# Nanobody variants against a Cryobacterium tetratricopeptide repeat protein

The target was a tetratricopeptide repeat protein from Cryobacterium.

Target sequence: MHEWTRLAAYARQHRGKVYFDQGNFDGALADFTAAVFLREKDGADADELDSSLLAVAVVESHIAARGLPA

Starting nanobody, with both chains numbered sequentially: EVQLVESGGGVVQPGGSLRLSCAASGFTVSDYIMYWYRQAAGIERELIASITTHGSTEYVDSVKGRFTISRDNSENTMYLQMNSLRAEDTGLYYCAKLLPALRVLSRSSASDKKVWGQGTLVTVSS

A model of the two together, with the target as the first chain:
């Protein structure tokens, strides 16, 4: 289980970065959120979990900015 | 200031249902991913469900099909509908939100990277 979960989390994190670079913040959020779920469930090391948490927080800042007045 | 307040916990029999509420203030719930965690006695908090800004949901396998996360943006409130409750669902239930990115960077533990409510107790007993 741990190996499969780690590989799945890595894949979601990587695709999330690709979506983020494309400006697809909703797609990035979905992938980074899934990575957080998998890494919390698997007890991933702190660096991996922190990377996913930061990625979510950064994407959230971009999504929240879409609602700000011009 | 950001605050989260959970409510709706109680004592139920196995097979019963409860709906938990997470009332938010200081931010708009639809702008952030929102989380539900639970904590059984002697165990660290366990992430069980999340809902994204566009309404996509994730669940751990142990609750999938029984729990449903939702939100009401007009009330700035997130919900957890819990059906088919089991003794192993007993615990303190928390809602959570990530801190802004700069604070996430500056904090050392995953728990400290989130804003938490005080929790609402769910007891499932035969």
């Amino acid at each position: 289980m741990h190996e499969w979960t780690r590989l799945a989390a890595y894949a979601r994190q990587h695709r999330g970065k690709v979506y983020f670079d494309q400006g697809n913040f909703d797609g990035a959020l979905a992938d980074f959120t899934a990575a957080v779920f998998l890494r919390e469930k698997d007890g991933a090391d702190a660096d991996e979990l922190d990377s996913s948490l930061l990625a979510v927080a950064v994407v959230e800042s971009h999504i929240a900015a879409r609602g700000l007045p011009a | 200031e950001v605050q989260l307040v959970e409510s709706g916990g109680g004592v139920v029999q196995p097979g019963g249902s409860l709906r938990l509420s997470c009332a938010a203030s200081g931010f708009t719930v639809s702008d952030y991913i929102m989380y539900w965690y639970r904590q059984a006695a002697g165990i660290e908090r366990e992430l069980i469900a999340s809902i994204t800004t566009h309404g996509s949901t994730e669940y751990v396998d142990s609750v999938k099909g029984r729990f449903t996360i939702s939100r009401d943006n007009s009330e700035n409130t997130m919900y957890l509908q819990m059906n088919s409750l089991r003794a192993e669902d007993t615990g303190l239930y928390y809602c959570a939100k990530l801190l802004p990115a700069l604070r996430v960077l500056s904090r050392s533990s995953a728990s400290d990277k989130k804003v938490w409510g005080q929790g609402t107790l769910v007891t499932v007993s035969s």

All structures and binding outcomes here were computed rather than measured.

## Candidate 1: K113R

The K113R variant was predicted to bind less strongly than the template, meaning the best design so far, here the starting sequence. In the binder's CDR3, Lys113 had formed a salt bridge with target Asp50 and lain against target Leu53. With arginine, the complex could not be modelled reliably. Since the charge was preserved, side-chain shape probably mattered too. Lysine stayed.

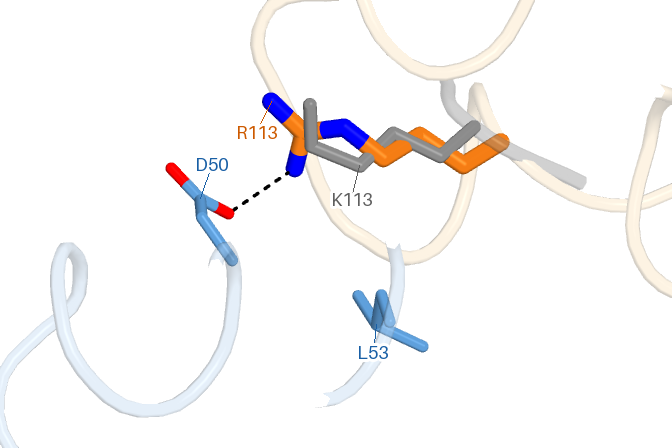
K113R is shown with the old side chain in gray, the new one in orange, and target Asp50 and Leu53 in blue. Throughout, dashed lines are the polar contacts of just the one model drawn; the discussion ignores those that don't recur across predictions.

## Candidate 2: K114Y

With K114Y, the binder's predicted hold on the target tightened. This CDR3 position gave up a salt bridge to target Glu40, and the tyrosine only grazed Glu40 and Leu53. Binder Val104 gained packing against target Leu53, while binder Tyr37 lost its packing against Glu40. Better cover for the hydrophobic leucine may have outweighed the lost charge pair. This candidate became the template.

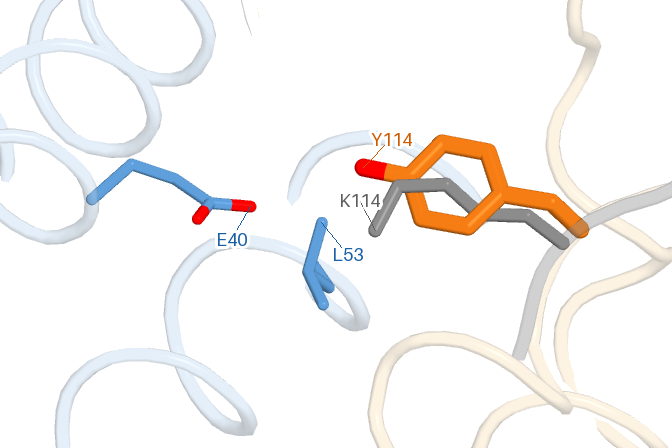
K114Y is shown beside target Glu40 and Leu53.

## Candidate 3: R107L/S111R

Compared with the template, R107L/S111R produced tighter predicted binding. Neither CDR3 position touched the target consistently before or after, and the new interaction lay elsewhere, a hydrogen bond from binder His54 to target Asp26. The local contacts did not explain the gain, and neither change could be credited alone. Both were carried forward.

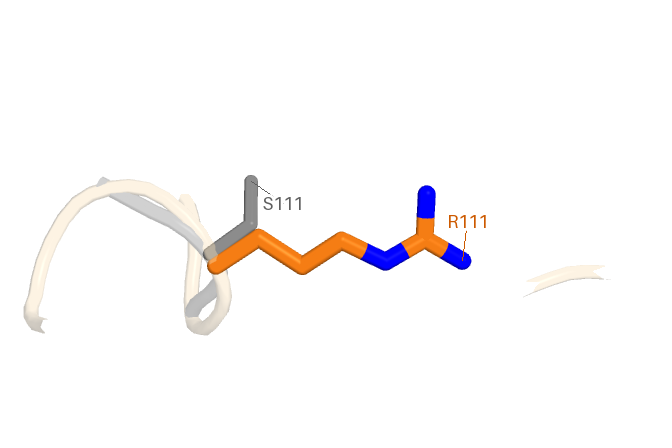
S111R is shown with no target residue near enough to draw.

## Candidate 4: I33A

Introduced into the template, I33A produced a large gain in predicted binding. In CDR1, Ile33 had rested against target Thr33 and Glu60. Alanine kept the backbone hydrogen bond to Glu60 and packed against target Leu29 instead. Binder Tyr35 and Thr52 now met target Thr33, and binder Asp31 reached target Ala64. The branched isoleucine had probably held its neighbours away from the helices, whereas a methyl group let them settle. The change joined the template.

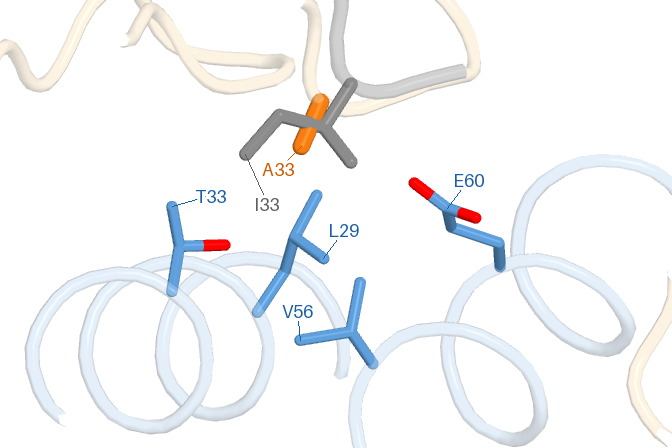
I33A is shown among target Leu29, Thr33, Val56 and Glu60.

## Candidate 5: Y59M/K113H

With Y59M/K113H included, the binder was expected to fall far short of the template. Binder position 59, in CDR2, only brushed target Phe37 with either side chain. Binder His113 still met target Leu53 but lacked the salt bridge to Asp50, as expected of a mostly neutral residue. The bridge from binder Asp61 to target Lys41 also disappeared, as did binder Val104's contact with Leu53. Lost charge pairing was a plausible cause, though the changes were not separated. Neither was kept.

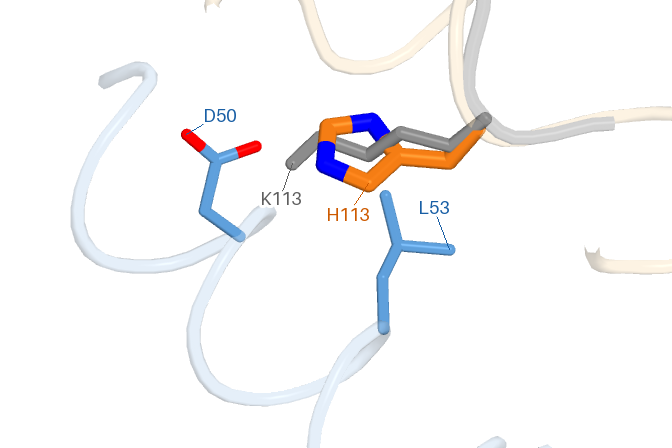
K113H is shown beside target Asp50 and Leu53.

## Candidate 6: Y32N/P100Y

With Y32N/P100Y, the modelled complex seemed far more loosely bound. Tyr32 in CDR1 had leaned on target Glu60, and Pro100 in CDR3 had skimmed target Ala57. The variant had no dependable placement on the target. Removing the aromatic ring or releasing the proline's restraint on the loop could each have contributed, and the pair was dropped.

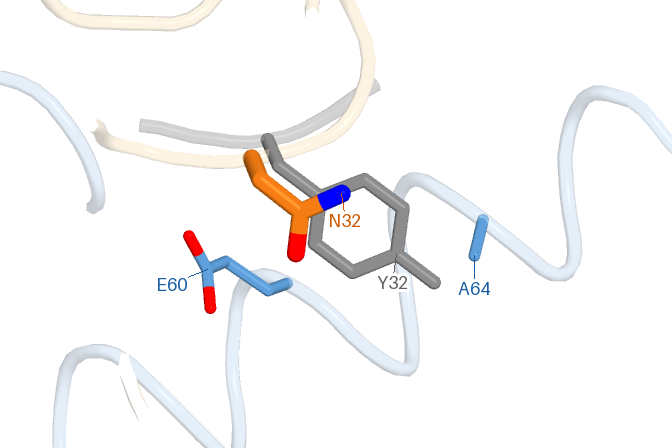
Y32N is shown with target Glu60 and Ala64.

## Candidate 7: Y59F

The Y59F variant was predicted to bind about as strongly as the template. Either ring made only glancing contact with target Phe37, which suggested that the hydroxyl added little. The template kept its tyrosine.

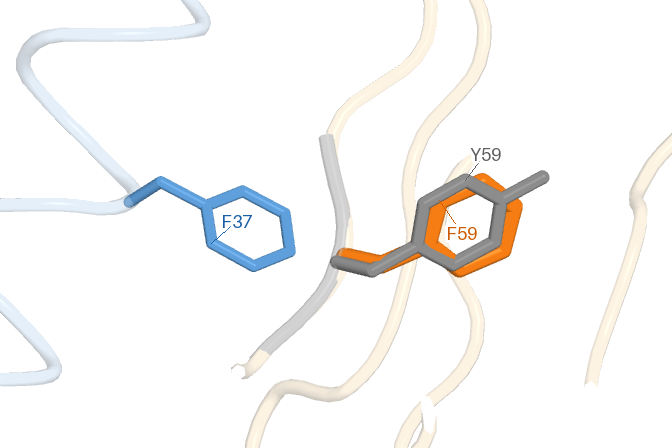
Y59F is shown next to target Phe37.

## Candidate 8: L99D

With L99D, the binder's computed hold loosened greatly. Leu99 in CDR3 had hardly reached target Ala57, and aspartate made no lasting contact. Although binder Leu98 gained packing against Ala57, binder Ala101 lost target Ala57 and Val58, and binder Val104 lost target Leu53. A charge in this hydrophobic stretch probably disturbed the way the loop presented those residues. Leucine was retained.

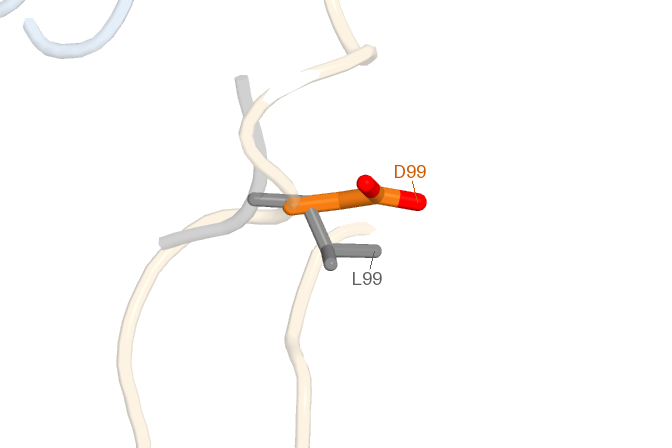
L99D is shown with no target residue close enough to appear.

## Candidate 9: H54D/A101L

H54D/A101L gave predicted binding roughly equivalent to the template's. In CDR2, Asp54 lost the histidine's hydrogen bond to target Asp26 and only grazed that residue and Ala30. In CDR3, Leu101 covered target Ala57 and Val58 as alanine had. Binder Thr52 gained target Ala30, while binder Asp31 lost target Ala64 and binder Val104 lost target Leu53 and Leu54. The changes may have been individually harmless or may have offset each other. Neither was adopted.

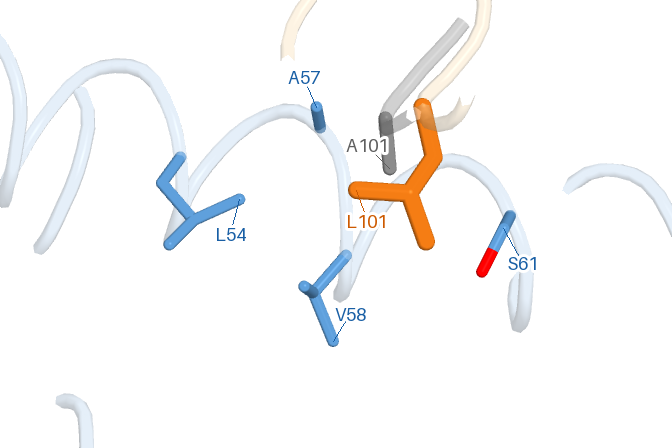
A101L is shown among target Leu54, Ala57, Val58 and Ser61.

## Candidate 10: A33G

Introduced into the template, A33G produced a loss in predicted binding. Glycine preserved the backbone hydrogen bond to target Glu60 but had no methyl to offer target Leu29. Binder Tyr35 and Thr52 also left target Thr33, and binder Asp31 left target Ala64. Taken with the isoleucine result, this suggested a space that suited a methyl group, with glycine perhaps also making CDR1 too flexible. Alanine stayed.

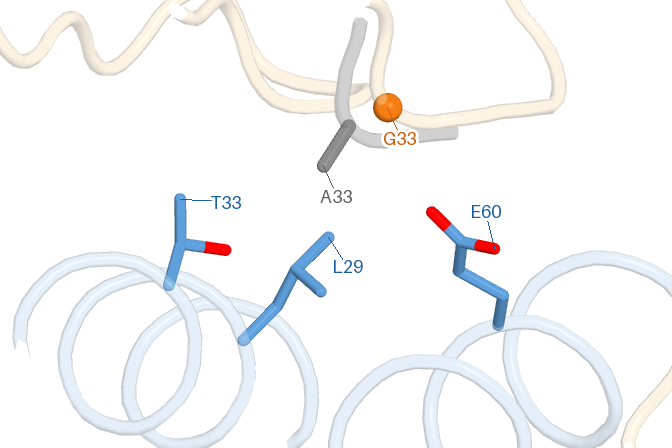
A33G is shown with target Leu29, Thr33 and Glu60.

## Candidate 11: T52Y

As long as it carried T52Y, the binder was expected to underperform the template by a wide margin. Thr52 in CDR2 had sat against target Leu29 and Thr33. No trustworthy arrangement emerged for the variant, so crowding of that helix by the much larger ring remained an inference. The change was discarded.

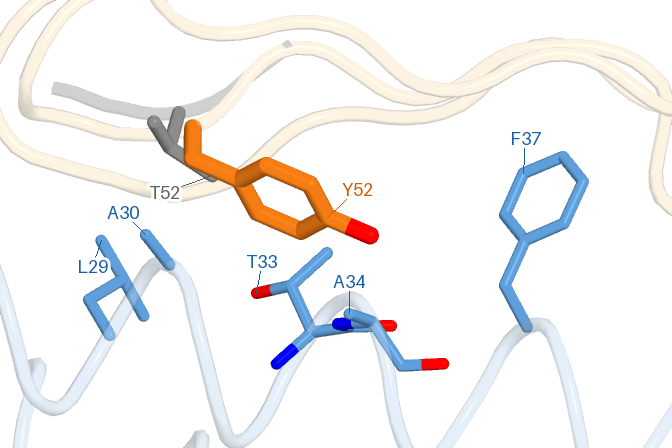
The T52Y variant is laid onto the earlier design's pose, beside target Leu29, Ala30, Thr33, Ala34 and Phe37.

## Candidate 12: Y32H/T53M

With Y32H/T53M, the predicted complex seemed much more loosely bound. Binder His32 still lay against target Glu60 and added a hydrogen bond to it. In CDR2, Met53 kept target Ile63 but lost the threonine's hydrogen bond to target Asp26 and its packing against Leu29. Binder Ala33 also lost Leu29, and binder Asp31 lost target Ala64. The contacts pointed toward the methionine, although its effect was not isolated. The template was unchanged.

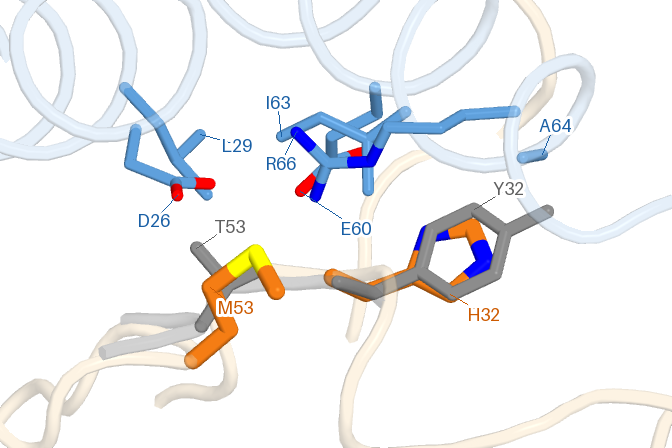
Y32H/T53M is shown with target Asp26, Leu29, Glu60, Ile63, Ala64 and Arg66.

## Candidate 13: T53W

The T53W variant was predicted to bind less strongly than the template. Tryptophan still hydrogen-bonded to target Asp26, but packed against Asp26 and Arg66 in place of Leu29 and Ile63. Binder Ala33 shifted from target Leu29 to target Thr33. The hydrogen bond was apparently insufficient without the compact threonine's hydrophobic fit, and threonine was kept.

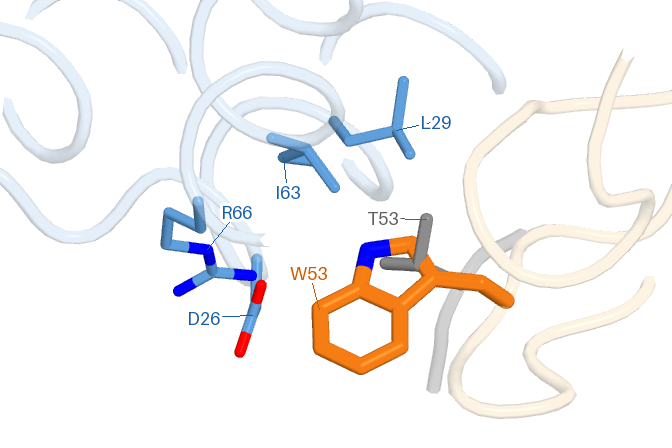
T53W is shown among target Asp26, Leu29, Ile63 and Arg66.

## Candidate 14: T52S/K113L

With T52S/K113L, the binder's predicted grip weakened sharply. Serine removed a methyl from the side chain that had met target Leu29 and Thr33, and leucine removed the charge that had paired with target Asp50. The resulting model was too uncertain to read contacts from, and either change or both could have been responsible. Neither went forward.

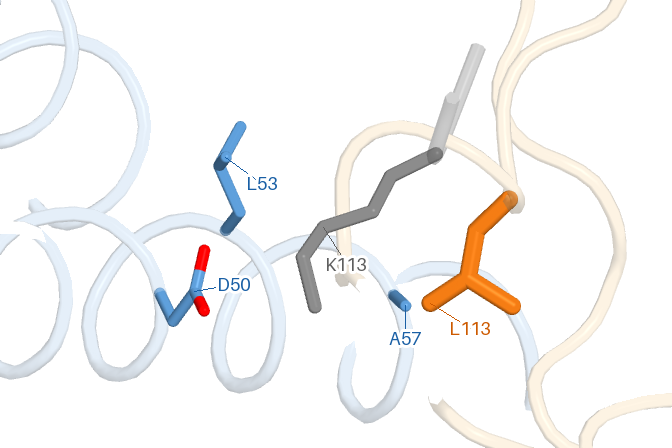
K113L is shown beside target Asp50, Leu53 and Ala57.

## Candidate 15: E58Y

Compared with the template, E58Y produced far looser computed binding. Glu58 in CDR2 had rested on target Ala34 and Phe37. Tyrosine kept both, reached target Thr33 and hydrogen-bonded to the backbone of target Ala30. However, binder Tyr35 lost Thr33 and binder Thr52 lost target Leu29. The ring may have won its contacts by displacing more valuable ones, and it was not kept.

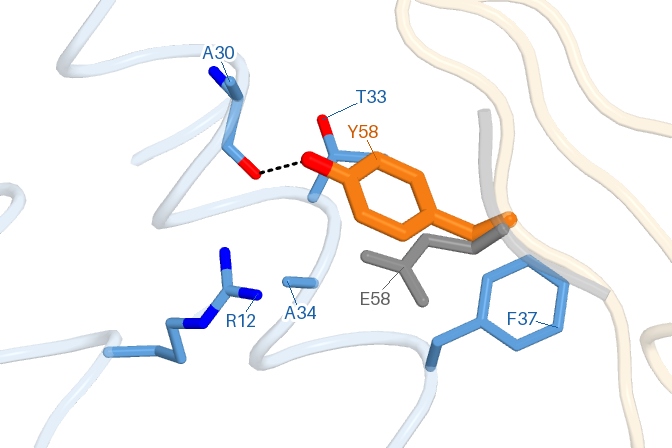
E58Y is shown with target Arg12, Ala30, Thr33, Ala34 and Phe37.

## Candidate 16: T53F

Placed in the template, T53F reduced predicted binding. Phenylalanine lay against target Asp26 without a hydrogen bond and gave up target Leu29 and Ile63. Binder Ala33 again moved from Leu29 to target Thr33, and binder Asp31 lost target Ala64. Like methionine and tryptophan, it seemed too large to sit where threonine had, and the template stood.

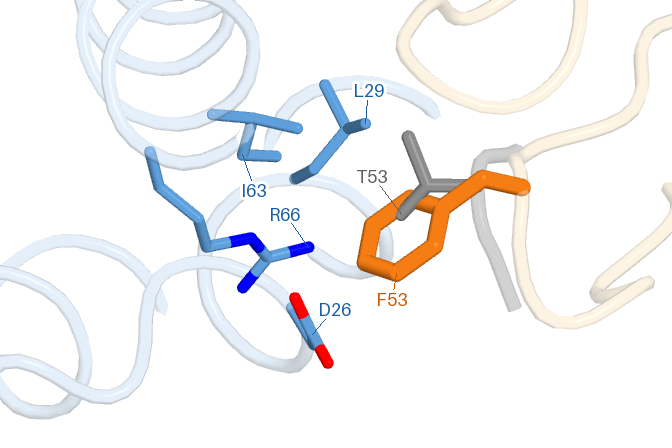
T53F is shown among target Asp26, Leu29, Ile63 and Arg66.

## The best design and what the target favors

The best design was candidate 4, which carried I33A/R107L/S111R/K114Y. It was predicted to bind far better than the start, with a confidently modelled interface.

Final sequence: EVQLVESGGGVVQPGGSLRLSCAASGFTVSDYAMYWYRQAAGIERELIASITTHGSTEYVDSVKGRFTISRDNSENTMYLQMNSLRAEDTGLYYCAKLLPALRVLSLSSARDKYVWGQGTLVTVSS

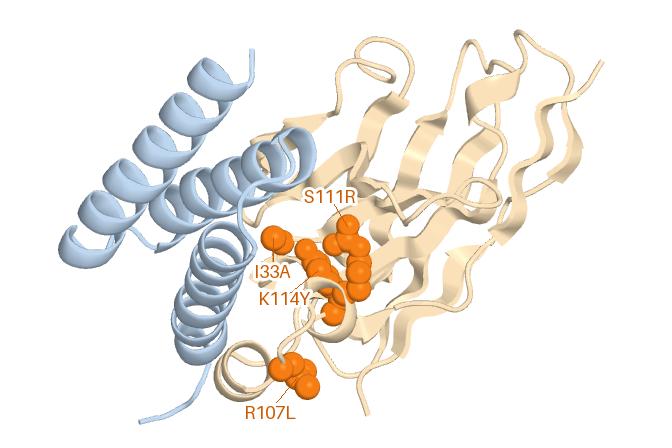
The final complex is shown with the target in pale blue, the binder in pale orange and the side chains that differ from the start as orange spheres.

Around target Leu29 and Thr33, the predictions favored compact binder residues: alanine at 33 and threonine at 52 and 53, with Tyr35 packed alongside. Binder Thr53 and His54 supplied hydrogen bonds to target Asp26, while binder Tyr32 and the Ala33 backbone engaged target Glu60. Binder Leu47, Ser50, Glu58 and Val60 gathered around target Phe37.

Along the target helix from Leu53 to Val58, they favored a hydrophobic CDR3 face of Leu98, Ala101, Val104, Leu105 and Tyr114, probably supported by Leu99. Salt bridges joined binder Lys113 to target Asp50 and binder Asp61 to target Lys41. In the final model, binder Arg111 also paired with target Glu40, which accepted a hydrogen bond from binder Tyr37.

The predictions argued against bulk at binder positions 52, 53 and 58, isoleucine or glycine at 33, aspartate at 99, and replacing Lys113, even with arginine. Overall, they favored side chains that let their neighbours pack over those that added contacts at their neighbours' expense.